# A nanobody against a GIY-YIG domain-containing protein

The target is a GIY-YIG domain-containing protein, with this sequence: MSYFTYILRCSDDSFYTGSTNDIEKRLHEHNNLKSGAHYTKIRRPVELVYHEVFETMSEARKREYVIKQLTRKEKMILIEDCET

The starting nanobody, numbered sequentially like the target: DVQLVESGGGLVQAGGSLRVSCAASGRTSKESAMGWFRQAPGKEREFVAAIIQVLSRTYYADSVKGRFTISRDSAKNTVYLQMNSLKPEDTAVYYCAASSIVRIGRPHRESQYQYWGQGTQVTVSS

Predicted complex (target, then binder):
């Protein structure tokens, strides 16, 4: 089973980081359902801009924590591959 | 890690068709982005097509749109490139590429991809 760490761009151009075992379902929740996160529900629509695949949820959550500590500029570098 | 093996290359006359395949193997083969690049002799390697498993998105270089189709068989961990209406200019070594890290807006960049195959030769005679 695949696990994902992902970044969404929100309607106010802010970023949201999460992890899940089903990105398509979770993206639908973020955009359409009560089960989405509060942050994204008040900033709809949101779009997927980045993801990483892992073998375990533990790995995905560790990566989520790391990405959440990044500055906006660092996240943009990650998403855009500008500093490669 | 992940290993990519291309097959299906060969010699074909202009106007013909050819299908190349790329099988991914290794640890768990949990790649979300897979793509094709090509390199003609004396030229830089260029993007051809990519498929992202999440949201089932496909991307094509302008030079191949309408002629090439990328598809994926996730049960076999295999990506395909169907090449129709081939031109001599399509002659190149075709490389498969894959990544577990996906930048949705950057499918055309080589830096997007962590793993690369050895390439398969496609030769289109006039």
């Amino acid at each position: 089973m695949s696990y994902f760490t992902y970044i969404l761009r929100c309607s106010d151009d802010s970023f949201y980081t999460g992890s899940t075992n089903d990105i398509e379902k979770r993206l639908h929740e973020h955009n359409n359902l009560k089960s989405g996160a509060h942050y994204t529900k008040i900033r709809r629509p949101v779009e997927l801009v980045y993801h990483e695949v892992f073998e375990t949820m533990s790995e995905a959550r560790k990566r989520e924590y790391v990405i959440k500590q990044l500055t906006r500029k660092e996240k943009m570098i990650l998403i855009e591959d500008c500093e490669t | 890690d992940v290993q990519l093996v291309e097959s299906g290359g060969g010699l074909v006359q202009a106007g013909g068709s050819l299908r190349v395949s790329c099988a991914a193997s290794g640890r768990t083969s949990k790649e979300s982005a897979m793509g094709w690049f090509r390199q003609a002799p004396g030229k830089e390697r260029e993007f051809v097509a990519a498929i992202i498993q999440v949201l089932s998105r496909t991307y094509y270089a302008d030079s191949v749109k309408g002629r090439f189709t990328i598809s994926r068989d996730s049960a076999k961990n295999t990506v395909y490139l169907q090449m129709n209406s081939l031109k001599p200019e399509d002659t190149a070594v075709y490389y498969c590429a894959a990544s577990s890290i996906v930048r949705i807006g950057r499918p055309h960049r080589e830096s997007q991809y962590q793993y690369w195959g050895q390439g398969t030769q496609v030769t289109v005679s006039s």

All structures and binding outcomes described here are computed predictions, not measurements.

## CDR2 and target His51

The first candidate puts aspartate in place of Ile52, a CDR2 residue that only grazes target His51. The result is a predicted gain, and this becomes the parent sequence. Asp52 hydrogen-bonds to His51, while binder Ser32 lets go of that histidine. Binder Leu55 loses its backbone hydrogen bond to target Glu24 and reaches target Leu48. A carboxylate probably suits the polar imidazole better than a loosely placed hydrocarbon does.

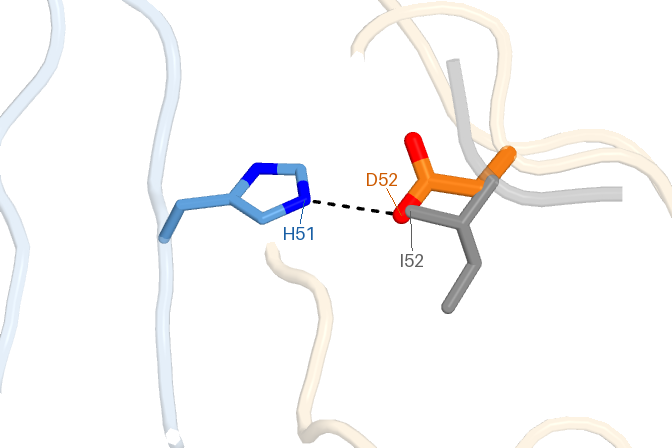
Aspartate in place of Ile52 beside target His51, with the old side chain gray, the new one orange and target residues blue. Dashes in these pictures mark polar contacts in a single prediction; only those that persist from model to model count as bonds in the text.

## CDR3 along the target strand and the Leu78–Asp81 segment

Next comes glycine in place of Ser111, which has no steady target contact in the parent sequence. Predicted binding is essentially unchanged, so serine stays. Gly111 brushes target Asp81, and binder Arg103 also reaches that residue. The serine hydroxyl seems to contribute little.

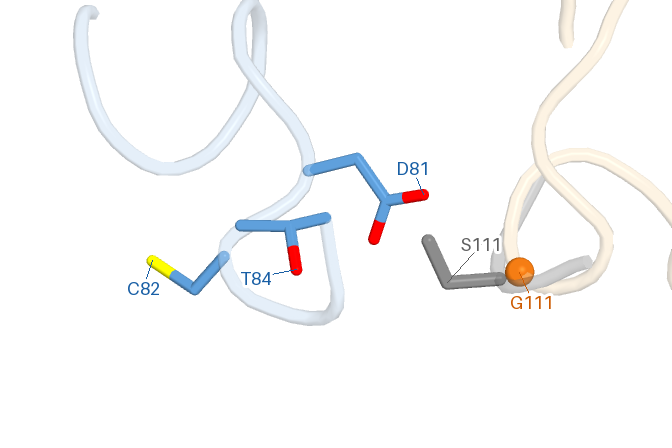
Glycine in place of Ser111, near target Asp81, Cys82 and Thr84.

The following candidate has leucine in place of both Ile101 and Ile104, lysine in place of Arg103 and histidine in place of Tyr113. Ile101 lies against target Tyr50 and Glu52. Arg103 hydrogen-bonds to the backbone of target Leu78 and rests on Ile79 and Glu80. Ile104 covers target Leu48 and Val49, pairing backbones with the latter, while Tyr113 has no steady contact. Together they give a large predicted loss. No reliable binding pose emerges, so the cause cannot be located, but even conservative replacements can evidently be costly in combination.

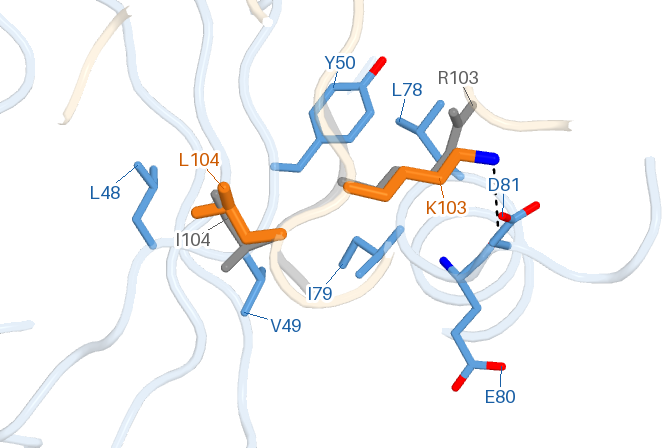
Lysine in place of Arg103 and leucine in place of Ile104, with target Leu48–Tyr50 and Leu78–Asp81.

Proline in place of Ile101 changes only the residue lying on target Tyr50 and Glu52. The predicted loss is large. Pro101 keeps those contacts, but its neighbor Ser100 no longer pairs main chain to main chain with target Val53, although it still hydrogen-bonds to that residue's backbone. This stretch of CDR3 runs along the target like an added strand, and proline, with its constrained ring and missing amide hydrogen, probably distorts the pairing.

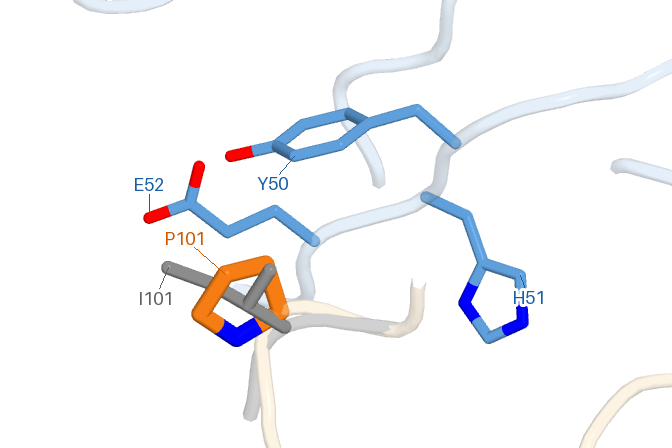
Proline in place of Ile101, beside target Tyr50, His51 and Glu52.

Another candidate combines proline in place of Arg27, phenylalanine in place of Ile101, glutamine in place of Arg103 and lysine in place of Ser111. Arg27, in CDR1, touches target Glu55 and forms a salt bridge with Glu59. Ile101 and Arg103 hold the target's Tyr50 and Leu78 regions respectively, and Ser111 is free. A large predicted loss follows, and the complex cannot be modelled with confidence. Removing arginines that face an acidic surface may contribute, but no replacement is isolated.

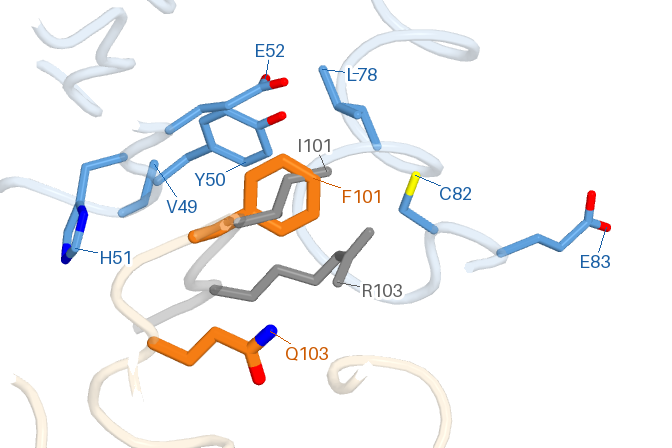
Glutamine in place of Arg103 and phenylalanine in place of Ile101, overlaid on the parent pose near target Val49–Glu52 and Leu78.

Tyrosine in place of Arg103 then alters just the residue that engages target Leu78, Ile79 and Glu80. This alone brings a large predicted loss, with no dependable pose. Target Leu78 lies in a helix that ends near Glu80, where backbone carbonyls and acidic side chains should welcome a long, positively charged hydrogen-bond donor. A rigid, neutral ring is probably a poor substitute for the guanidinium group.

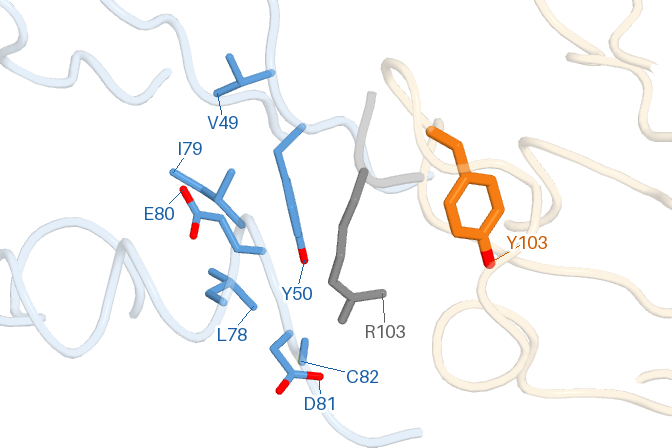
Tyrosine in place of Arg103, overlaid on the parent pose beside target Tyr50 and Leu78–Asp81.

Tyrosine in place of Arg103 appears again, now with asparagine in place of Arg27, histidine in place of Val54 and alanine in place of Arg109. Besides the contacts of Arg27 and Arg103, this affects Val54, which sits against target Phe4, Ile23 and His51, and Arg109, which skims target Glu80. The model returns a large predicted loss and an uncertain placement. Tyr103 does that by itself, so we learn little about the other replacements.

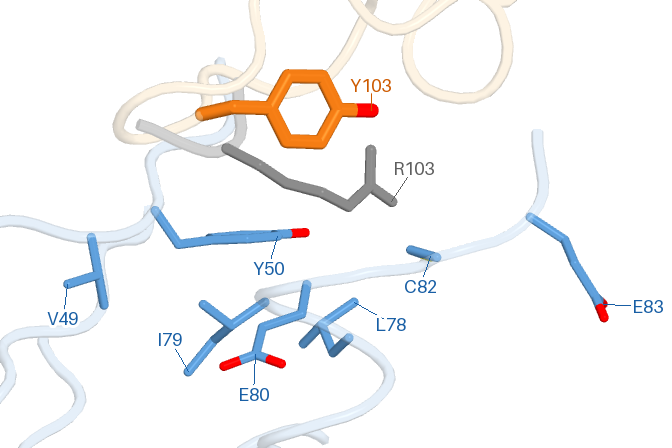
Tyrosine in place of Arg103, overlaid on the parent pose near target Val49, Tyr50 and Leu78–Glu80.

The next candidate carries asparagine in place of Arg27, methionine in place of Val102, tryptophan in place of Arg103 and histidine in place of Gln114. Val102 pairs backbones with target His51 and leans on it, the arginines reach toward target Glu59 and Leu78 respectively, and Gln114 makes no lasting contact. It suffers a large predicted loss and has no trustworthy pose. That fits a need for arginine at 103, though the other replacements may share the blame.

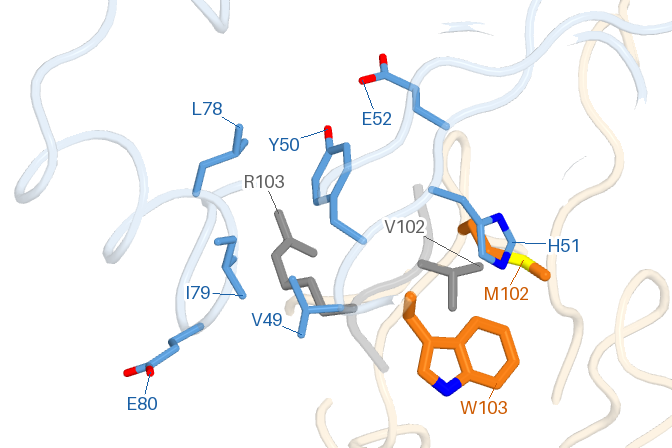
Tryptophan in place of Arg103 and methionine in place of Val102, overlaid on the parent pose with target Val49–Glu52 and Leu78–Glu80.

Now valine stands in place of both Thr28 and Ile101, tyrosine in place of Ile104 and lysine in place of Arg106. Thr28 touches target Val53, Phe54 and Glu55, the isoleucines lie along the target's Leu48–Glu52 strand, and Arg106 hydrogen-bonds to the backbone of target Glu80. The outcome is a large predicted loss. Val101 keeps its contacts, but Val28 disengages and Lys106 touches Glu80 without the hydrogen bond. Tyr104 extends to target Tyr50 and His51 and hydrogen-bonds to the histidine, while binder Asp52 loses its own bond there. The tyrosine may be displacing a better partner, though its effect is not isolated.

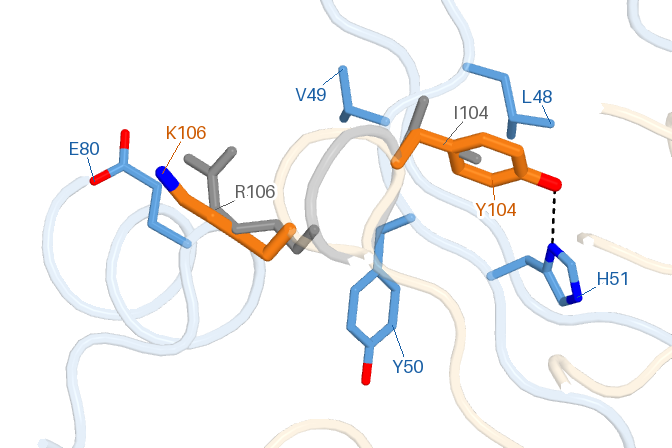
Tyrosine in place of Ile104 and lysine in place of Arg106, with target Leu48–His51 and Glu80.

Serine in place of Tyr113 changes a CDR3 residue with no steady hold on the target. It produces a large predicted loss. Ser113 makes no contact either. Binder Arg106 loses its hydrogen bond to the backbone of target Glu80, while binder Arg103 and Gln112 pick up target Asp81. These shifts hardly explain so large an effect; the aromatic ring may support the fold of CDR3 from within the nanobody.

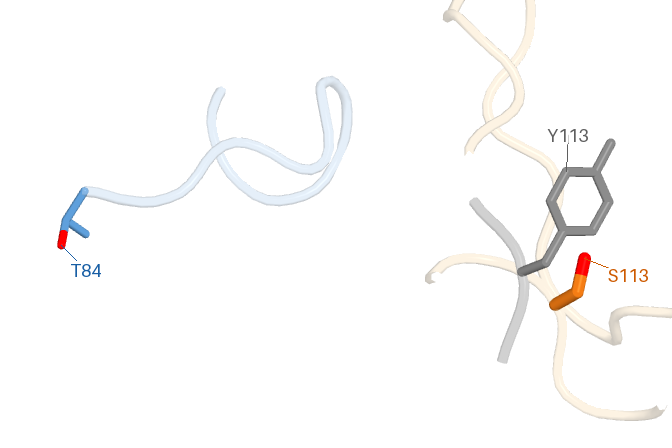
Serine in place of Tyr113, with target Thr84.

With phenylalanine in place of Val102, the residue that pairs with and leans on target His51 becomes much bulkier. The prediction is about level, and valine is retained. Phe102 preserves both interactions, and binder Ser32, Asp52 and Ile104 add contacts with His51, to no net benefit. The backbone pairing may matter more here than side-chain size.

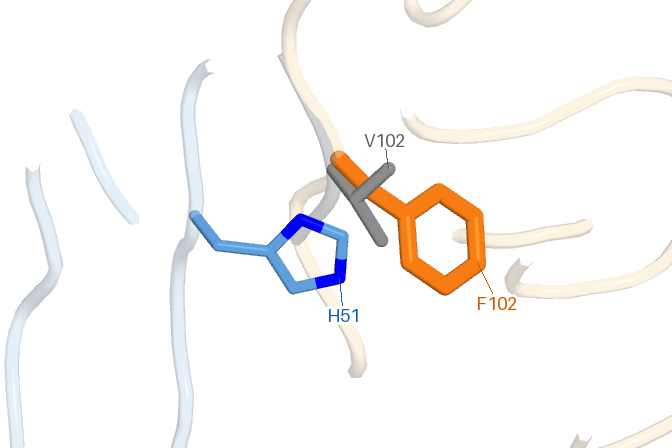
Phenylalanine in place of Val102, next to target His51.

A further candidate has isoleucine in place of Thr28, asparagine in place of Leu55, lysine in place of Arg103 and histidine in place of Ser111. Thr28 meets target Val53–Glu55, Leu55 touches target Leu48, Arg103 binds the backbone of target Leu78, and Ser111 is unengaged. This is a large predicted loss, without a credible pose. Both candidates containing Lys103 fare this way, hinting that charge alone cannot replace arginine, although both carry other replacements.

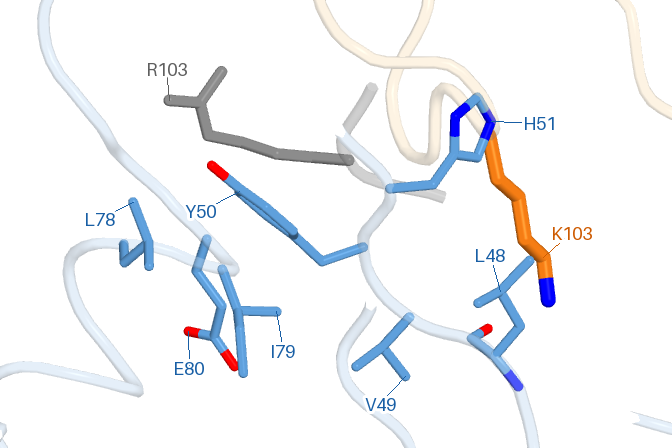
Lysine in place of Arg103, overlaid on the parent pose among target Leu48–His51 and Leu78–Glu80.

Threonine in place of Ser111 adds a methyl group to a residue with no stable target contact. Predicted binding holds steady, and the parent sequence is kept. Thr111 hydrogen-bonds to target Asp81, which binder Arg103 also touches. Since glycine does about as well, this peripheral bond is probably worth little more than the bonds to water it replaces.

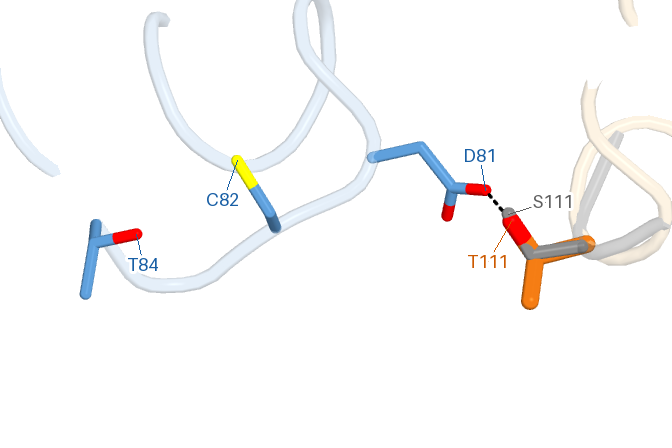
Threonine in place of Ser111, near target Asp81, Cys82 and Thr84.

## The loops around target Tyr50–Val53

This candidate brings serine in place of Val54, phenylalanine in place of Leu55, leucine in place of Ser100 and histidine in place of Ile101. Val54 contacts target Phe4, Ile23 and His51, and Leu55 target Leu48. Ser100 pairs backbones with target Val53, and Ile101 covers target Tyr50 and Glu52. The combination gives a large predicted loss. Ser54 leaves Phe4 and hydrogen-bonds to His51, Phe55 spreads onto target Ile23 and Glu24, and His101 keeps the isoleucine's partners. Leu100, however, only skims the strand and loses the Val53 pairing. That echoes the Pro101 candidate and is a plausible, though unisolated, cause.

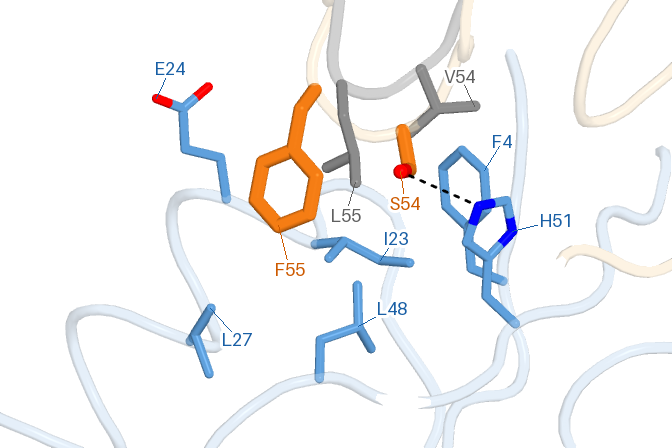
Serine in place of Val54 and phenylalanine in place of Leu55, with target Phe4, Ile23, Glu24, Leu48 and His51.

Asparagine in place of Ile101 puts a polar group where the isoleucine meets target Tyr50 and Glu52. There is a predicted loss, milder than with proline. Asn101 touches both residues and even hydrogen-bonds to Tyr50. The tyrosine ring and the aliphatic stem of the glutamate probably prefer a hydrophobic cover, and the new bond does not appear to repay the cost of burying an amide.

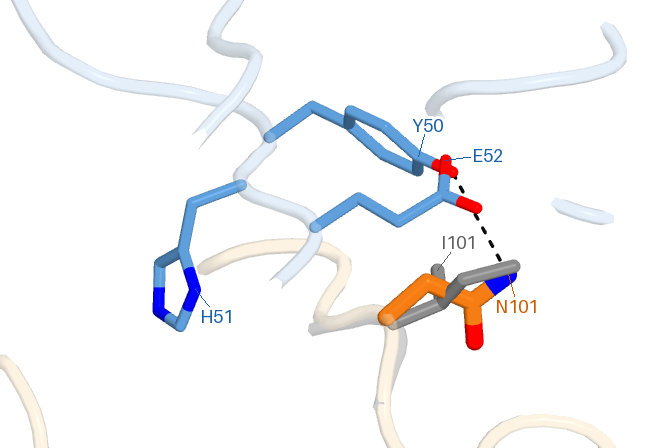
Asparagine in place of Ile101, beside target Tyr50, His51 and Glu52.

Next are asparagine in place of Ser32, valine in place of both Met34 and Ile101, and glycine in place of Val54. Ser32 and Met34 have no steady contacts, Val54 sits against target Phe4, Ile23 and His51, and Ile101 against target Tyr50 and Glu52. The candidate yields a predicted gain and becomes the parent sequence. Asn32 hydrogen-bonds to both the backbone and side chain of His51 and touches target Val53. Val101 keeps a branched hydrophobic cover on the strand, Gly54 nearly withdraws, and Val34 stays off the target. Binder Lys30 gains contacts with target Ser2, Phe54 and Glu55. The longer reach of Asn32 is an attractive explanation, but credit belongs to the set.

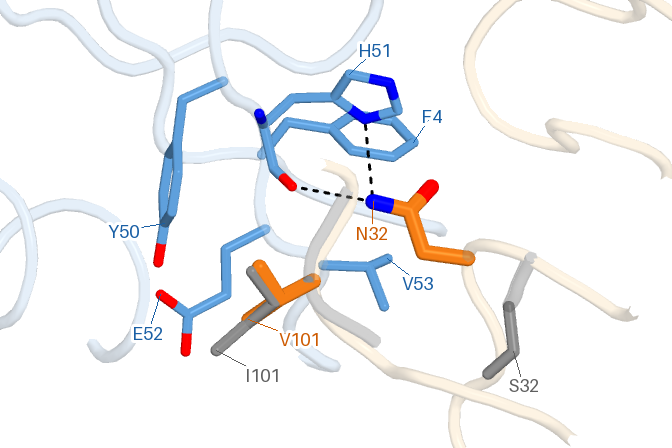
Valine in place of Ile101 and asparagine in place of Ser32, with target Phe4 and Tyr50–Val53.

## CDR1 near target Glu55, and CDR3 near Val49

The next candidate has leucine in place of Lys30, isoleucine in place of Glu31, proline in place of Ile104 and leucine in place of Pro107. Lys30 hydrogen-bonds to target Ser2 and lies across Val53, Phe54 and Glu55, while Glu31 grazes Val53. Ile104 covers target Leu48 and Val49, pairing backbones with Val49, and Pro107 has no steady contact. The result is a predicted gain, and all of these are carried forward.

Leu30 retains only Glu55, which now also forms a salt bridge with binder Arg27 and a hydrogen bond with binder Ser29. Ile31 still just brushes Val53, and Leu107 stays clear. Pro104 gives up the backbone bond but nestles against target Leu48, Val49 and His51. Proline may stiffen the loop usefully here, and removing Glu31 may ease repulsion from the acidic target, but neither idea is tested alone.

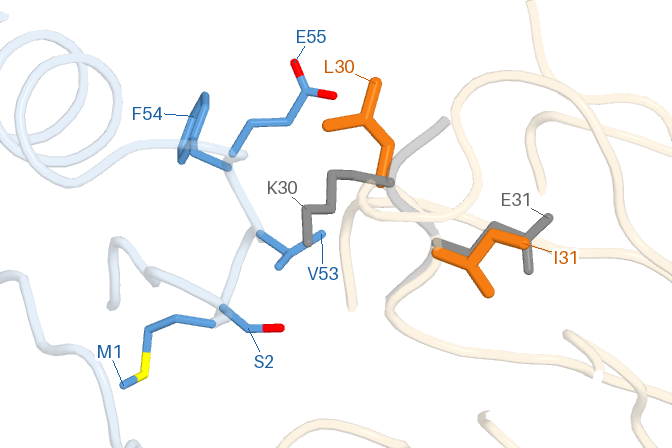
Leucine in place of Lys30 and isoleucine in place of Glu31, near target Met1, Ser2 and Val53–Glu55.

Valine in place of Ile31 shortens a side chain that scarcely reaches target Val53. The prediction is effectively unchanged, so isoleucine remains. Val31 makes the same glancing contact, and binder Ser29 loses its hydrogen bond to target Glu55. Neither that bond nor the extra carbon seems to matter much.

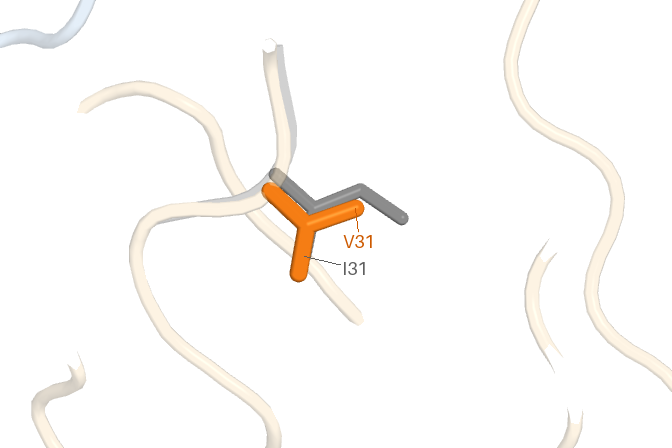
Valine in place of Ile31, with no target residue close enough to be drawn.

## What the target wants

The best design overall carries Leu30, Ile31, Asn32, Val34, Asp52, Gly54, Val101, Pro104 and Leu107. It shows a large predicted gain over the start, with a confidently modelled interface.

Its sequence: DVQLVESGGGLVQAGGSLRVSCAASGRTSLINAVGWFRQAPGKEREFVAAIDQGLSRTYYADSVKGRFTISRDSAKNTVYLQMNSLKPEDTAVYYCAASSVVRPGRLHRESQYQYWGQGTQVTVSS

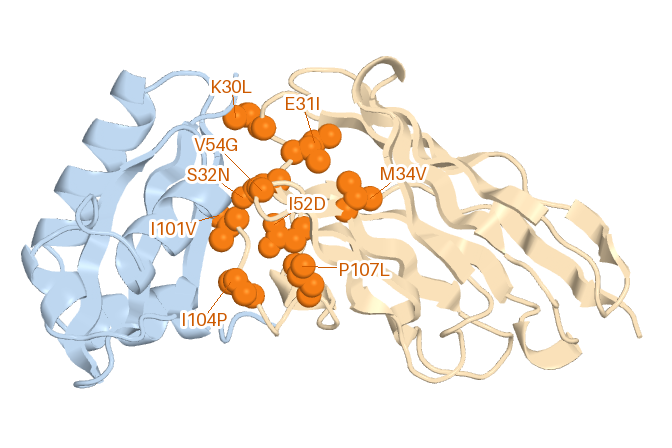
The final complex, with the target pale blue, the binder pale orange and side chains that differ from the start as orange spheres.

The predictions favor a CDR3 that runs along the target strand, with binder Ser100 and Val102 pairing backbones with target Val53 and His51. Position 101 suits a branched hydrophobic residue, isoleucine or valine, over target Tyr50 and Glu52. Position 102 accepts valine or phenylalanine, and 104 can hold isoleucine or proline against target Leu48 and Val49. Position 103 wants arginine, reaching the backbone of target Leu78.

Around this core, the predictions favor polar partners for target His51, namely Asp52 and, less certainly, Asn32. The best design also sets Arg27 and Arg106 against target Glu55 and Glu80. Positions 31 and 111 tolerate the small changes tried singly.

Avoid proline or asparagine at 101, tyrosine and probably other substitutes at 103, and trimming Tyr113 to serine, even though it makes no steady target contact. An extra hydrogen bond is not enough to bring a predicted gain, as Asn101 and Thr111 show.